Side-chain swaps in a nanobody against a NifU-type protein

The target is a NIF system FeS cluster assembly NifU N-terminal domain-containing protein from Clostridiaceae. All structures here are modeled, so every effect on binding is a prediction rather than a measurement.

Target sequence: MATVPEKLAAYAKMENIMPPDAQCTGCVQGDDRLVILGFKTERKLITEIGYLSSDAKLPILHACMNALCELMKGKAVVTAGLPQRNAIAKLLSDNGTLSEADQSFAIMAELALNYAVCDYASRCKE

Starting nanobody: DVQLVESGGGLVQAGGSLRVSCAASGRIYSNYSMGWFRQAPGKEREFVAAIMLIGDITYYADSVKGRFTISRDSAKNTVYLQMNSLKPEDTAVYYCAAFRAGDIGYKDPGGRSAYWGQGTQVTVSS

A model of the two together, with the target as the first chain:
Amino acid sequence: MATVPEKLAAYAKMENIMPPDAQCTGCVQGDDRLVILGFKTERKLITEIGYLSSDAKLPILHACMNALCELMKGKAVVTAGLPQRNAIAKLLSDNGTLSEADQSFAIMAELALNYAVCDYASRCKE
Amino acid sequence: DVQLVESGGGLVQAGGSLRVSCAASGRIYSNYSMGWFRQAPGKEREFVAAIMLIGDITYYADSVKGRFTISRDSAKNTVYLQMNSLKPEDTAVYYCAAFRAGDIGYKDPGGRSAYWGQGTQVTVSS
């Protein structure tokens, strides 16, 4: 039976709030939850990143979203487009793996970021 | 150019009701999912409710479920938040937002990924 480790608890308490003027956003809906991730860039680097969620309480959702935000600060947008679910799991566990149920939230976080990166890519062609 | 205009805020007694409105341009109303966020003094902005462009699927923060209802009136390009059983902790500036949800609407060539209103103050006295 998987437990919430101390690392997960620390990430769940972080407050990476989506910037009100985010340039690029990705919204993912699942079950009874909605997550919106947004970021700002300068010269193809992510300068600010955060999220908003319809669910304020679920620790694994917030831990995954905050872990993703921490991983992406200062990164190139092309790096943000690469798969992130395993990097999230590595930050939130001692053995680098999450339960199947918990991993679904790492996937949700990755998908929100992927949509935001698609938003960015589309704006570059404008 | 102003794309979202909130109205209907005010002072109300605890247990009372209030409806806030968000009038959107036709372009925004027809192409974006819409929602309400709020920010209390000294706190970060938080999600309140959303109504999705496709299927009118609604989402609510746990703290408002059963008390608040989001709805829309397509004849007026307006989204409403009906707030019942108000509590002092609901006191905040309420912001209307329009945002891209998922990947389909992203190809809108002329728009931002998100728009925010100016906010309307709701004060709930005890």

Numbering runs sequentially along each chain, and every swap is in the nanobody. The starting design leans on the target's strands, with framework F37 against target I36 and L52, and F47, M52, Y59 and F99 gathered around target L34. In CDR3, G102 pairs backbone to backbone with target C27, while S113 hydrogen-bonds to D119 on a target helix. Each step is compared with the working design, the best so far.

Step 1. M52->F, G55->N and A101->S together are predicted to destabilize the complex. In CDR2, F52 keeps methionine's contact with target L34 and adds Q29, while position 55 makes no lasting contact in either form. S101 lies against target C27, as alanine did. However, nanobody F47 loses L34 and F99 loses C27, so the rigid new ring may disturb nearby packing.

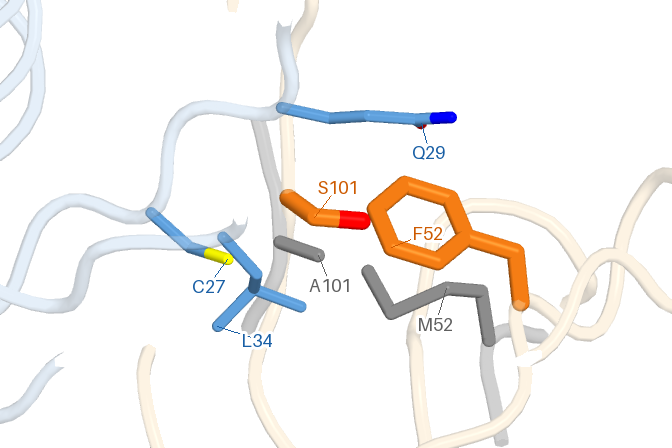
M52->F and A101->S, old side chains in gray and new in orange, with target C27, Q29 and L34 in blue. Here and below, any dashes link polar atoms that lie close in one sampled model; the text follows the consensus of the predictions, so the two can differ.

Step 2. Combining M52->F with Y106->S and D108->N is predicted to be strongly deleterious. The variant cannot be placed reliably on the target. M52 had rested on target L34, but neither CDR3 residue had a steady contact, and the cause remains unclear.

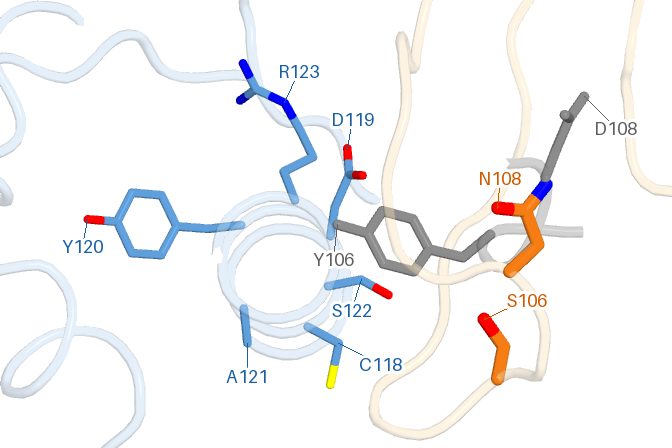
Y106->S and D108->N laid onto the earlier pose, beside target residues C118 through R123.

Step 3. With S33->V, D108->R and G111->D, the nanobody is far superior by the score, and this becomes the working design. In CDR1, serine had no stable partner, whereas V33 packs against target L34, a natural nonpolar match. The pose shifts: nanobody F47 and M52 leave L34, M52 meets target Q29, and F99 reaches M18. CDR3 positions 108 and 111 form no steady target contact before or after, though they might influence the loop's shape. No single swap can take the credit.

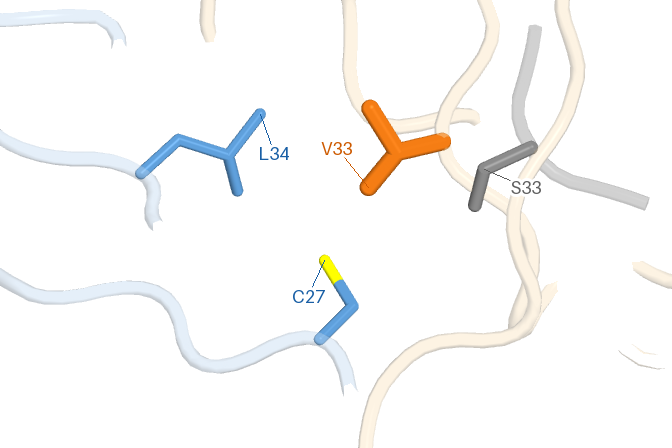
S33->V with target C27 and L34.

Step 4. F99->V and G102->A, both in CDR3, are predicted to destabilize the complex greatly. Phenylalanine spanned target M18 and I36; the smaller valine keeps I36 but trades M18 for T25. A102 touches target D119 and lacks glycine's backbone bond to C27. Reduced nonpolar cover and lost strand pairing could each contribute, despite new hydrogen bonds elsewhere.

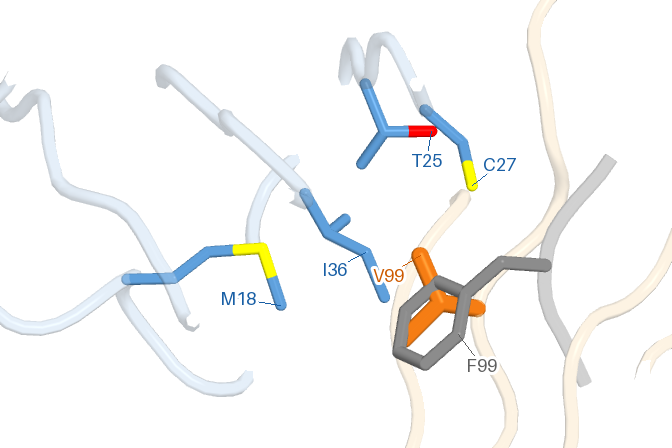
F99->V with target M18, T25, C27 and I36.

Step 5. The pair Y59->N and G102->N is predicted to be neutral and is not carried forward. CDR2's tyrosine bonded to the backbone of target G30 and covered D32, R33 and L34, while N59 only hydrogen-bonds to Q29. N102 preserves the C27 backbone pairing and adds a bond to the Q29 backbone. Salt bridges also change, with nanobody R100 losing target D119 and R112 gaining E126. Gains and losses may cancel.

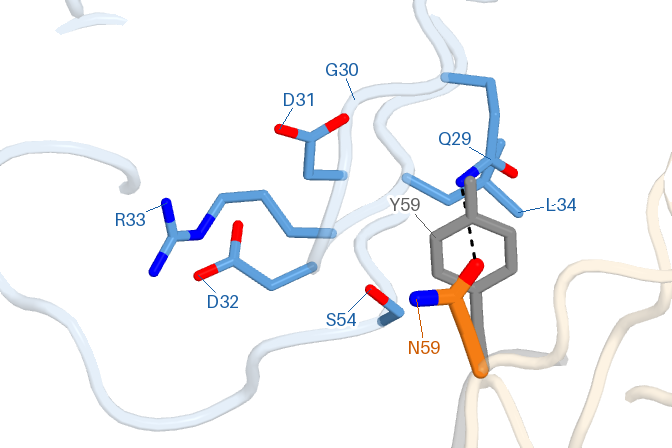
Y59->N with target residues Q29 through L34, and S54.

Step 6. V33->A, R100->S and I104->F make a design far inferior by the score. Alanine gives up valine's contact with target L34. In CDR3, S100 only grazes target C27 and cannot replace arginine's salt bridge to D119, while position 104 trades a faint contact with C118 for one with Y115. The lost packing and charge pair are both plausible causes.

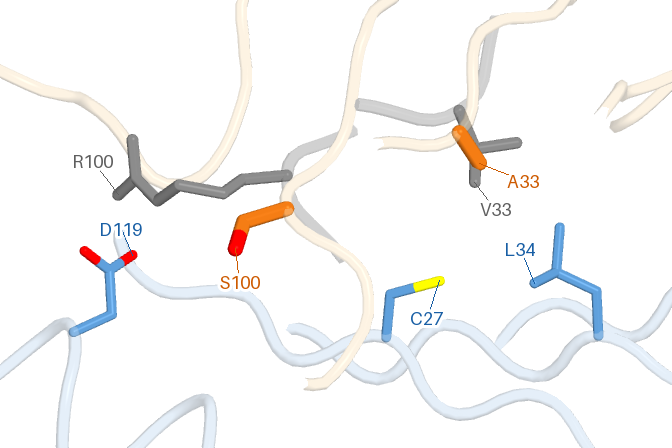
R100->S and V33->A with target C27, L34 and D119.

Step 7. Introducing A50->V, Y59->N and S113->A is predicted to be highly deleterious. No dependable pose emerges. CDR2's A50 had only brushed target L34, whereas S113 hydrogen-bonded to T25 and D119, and alanine has no hydroxyl to offer. Since N59 was tolerated in step 5, albeit alongside N102, suspicion falls more on the other two swaps.

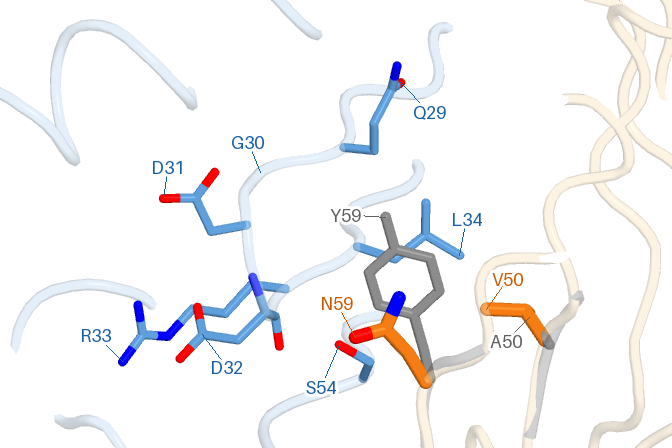
Y59->N and A50->V superimposed on the earlier pose, with target Q29 through L34, and S54.

Step 8. F99->M with S113->Y is predicted to destabilize the complex severely. The model settles on no clear arrangement. Flexible methionine may cover target M18 and I36 less well than the ring did, and tyrosine's hydroxyl probably sits too far out to reproduce serine's bonds to T25 and D119.

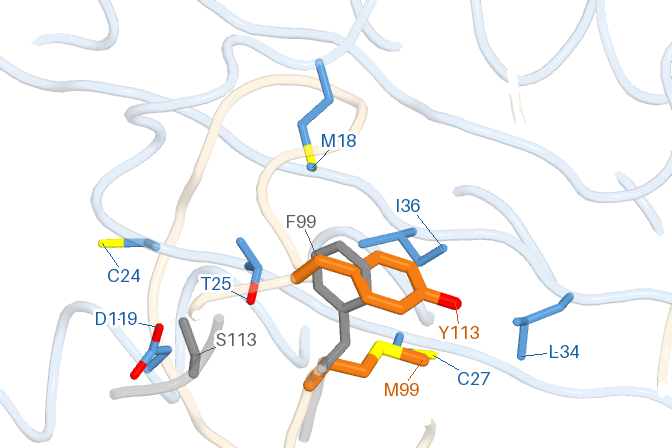
F99->M and S113->Y laid onto the earlier pose, with target M18, T25, I36, D119 and neighbors.

Step 9. Pairing I104->M with S113->Y is also far inferior by the score. The binding geometry is again uncertain. I104 had made only glancing contact with target C118, so the tyrosine shared with step 8 is the likelier problem.

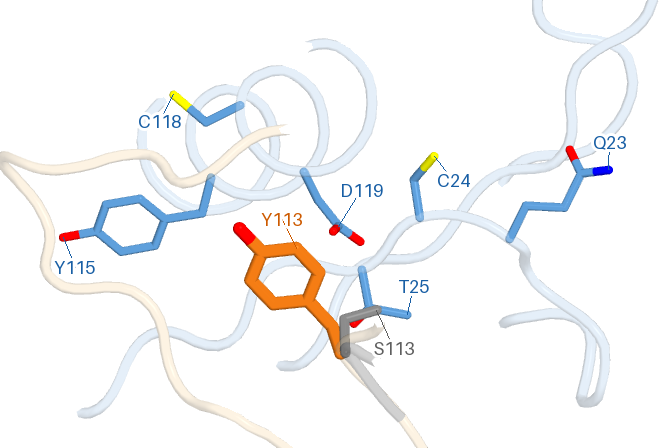
S113->Y overlaid on the earlier pose, with target Q23, C24, T25, Y115, C118 and D119.

Step 10. For V33->A, F99->R and S113->K, the predicted effect is strongly deleterious. There is no trustworthy pose to inspect. The swaps shorten the side chain on target L34, put a charge where a ring met nonpolar M18 and I36, and remove serine's hydroxyl. Lysine could in principle pair with target D119, but nothing here suggests a rescue.

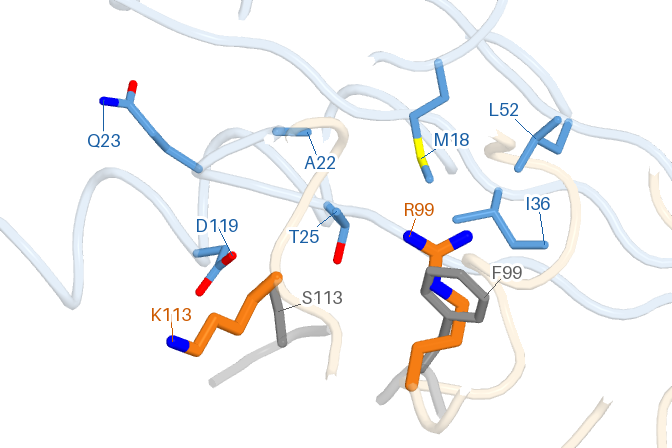
F99->R and S113->K placed on the earlier pose, with target M18, T25, I36, L52, D119 and neighbors.

Step 11. K107->Y and S113->L are predicted to destabilize the complex sharply. The variant's placement is unresolved. In CDR3, K107 had formed a salt bridge with target D119 and rested on S122. Tyrosine lacks its charge and leucine lacks serine's hydroxyl, so this acidic site presumably loses both partners.

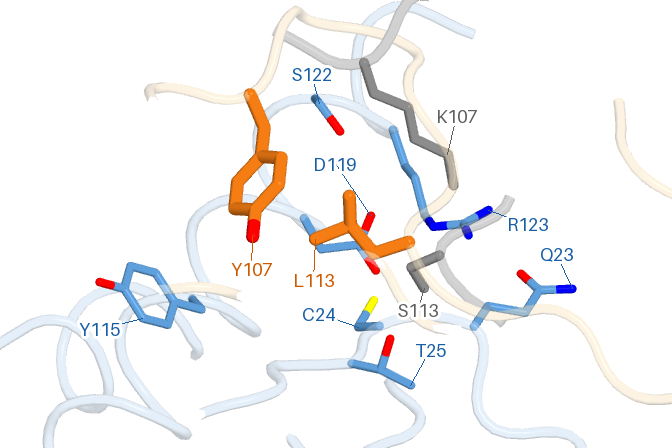
S113->L and K107->Y with target Q23, C24, T25, Y115, D119, S122 and R123.

Step 12. V33->E plus S113->A falls far below the working design by the score. No convincing complex is obtained. Glutamate puts a charge where valine met nonpolar target L34. Alanine is too small to crowd T25 or D119, so any harm at 113 more likely reflects missing hydrogen bonds.

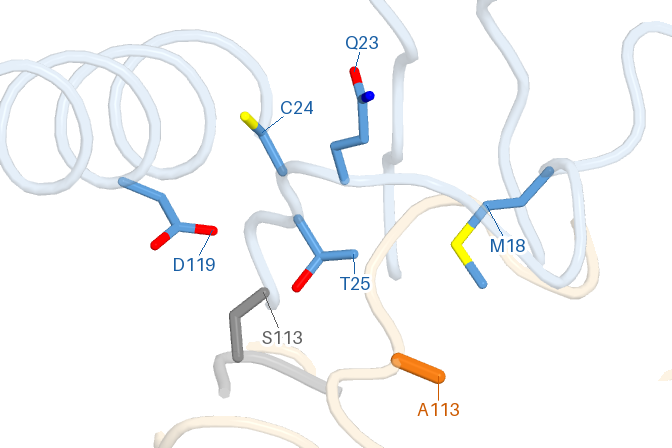
S113->A laid onto the earlier pose, with target M18, Q23, C24, T25 and D119.

Step 13. A101->S and D103->N are predicted to stabilize the complex, and both enter the working design. A101 only skimmed target C27 and Q29; S101 takes over the C27 backbone pairing from nanobody G102. N103 rests on target Y115 as aspartate did, without the charge. Nanobody V33 moves from target L34 to C27, and F99 gains L52. The loop may sit better along the strand, but S101 also appeared in the inferior step 1 variant, so its value may depend on context.

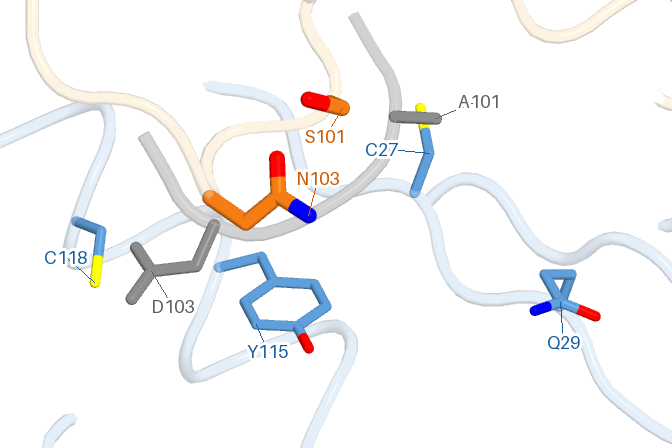
A101->S and D103->N with target C27, Q29, Y115 and C118.

Step 14. Together, A50->F, K107->V and S113->F are predicted to be very deleterious. The pose shifts, with F50 expanding alanine's faint contact into packing on target L34 and I36. V107 drops lysine's like-charge encounter with target R123 and only grazes C118 and S122. F113 lies against target Y115, C118 and D119, but serine's hydrogen bonds to Q23, T25 and D119 are gone. The added packing apparently cannot compensate.

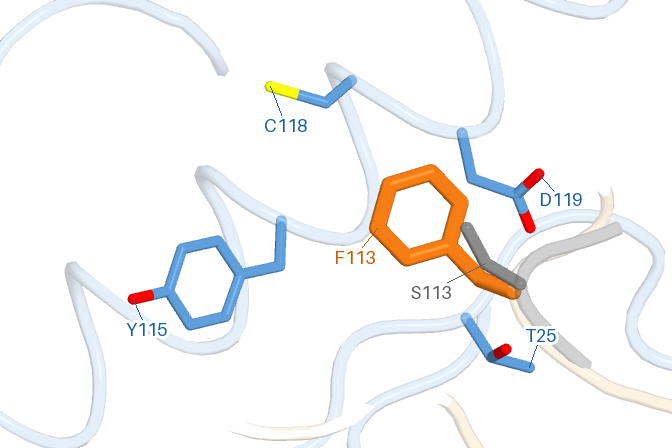
S113->F with target T25, Y115, C118 and D119, the old binder laid onto the new pose.

Step 15. G105->K with S113->I proves far inferior by the score. In CDR3, glycine lightly touched target S122, while lysine finds no steady partner. I113 contacts target T25 and D119 without hydrogen-bonding to them, and nanobody R100 loses its bonds to both. This suggests a wider disruption of the polar network.

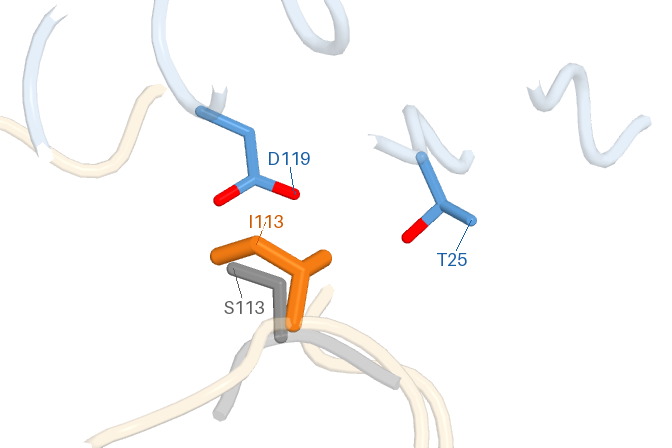
S113->I with target T25 and D119, the old binder overlaid on the new pose.

The best design is that of step 13, carrying S33->V, A101->S, D103->N, D108->R and G111->D. It is far superior to the start by the score, and its interface is modeled with confidence.

Final nanobody: DVQLVESGGGLVQAGGSLRVSCAASGRIYSNYVMGWFRQAPGKEREFVAAIMLIGDITYYADSVKGRFTISRDSAKNTVYLQMNSLKPEDTAVYYCAAFRSGNIGYKRPGDRSAYWGQGTQVTVSS

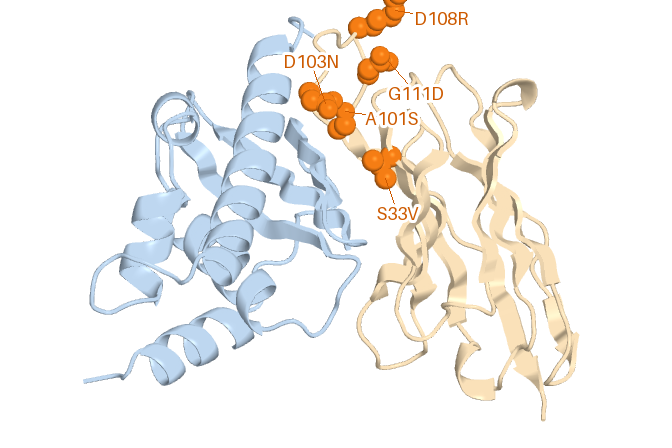
The final complex, with the target pale blue, the nanobody pale orange and side chains that differ from the start as orange spheres.

The predictions favor a binder that combines nonpolar packing on the target's strands with polar links to its helix. Nanobody F99 supplies a large ring for target M18, I36 and L52, supported by framework F37 and W116. Position 33 suits a compact nonpolar residue such as valine near target C27 and L34. Y59 covers target D32 through L34, though asparagine was tolerated alongside N102.

On the polar side, the models favor CDR3 backbone pairing with target C27, a positive R100 for target D119, and a small hydroxyl-bearing S113 linking target Q23 and T25 to D119. Above all, they argue against replacing that serine, since every variant lacking it fared far worse. They also discourage shrinking position 33 or 99, or placing a charge at either. Because the swaps always came in groups, each preference remains an inference.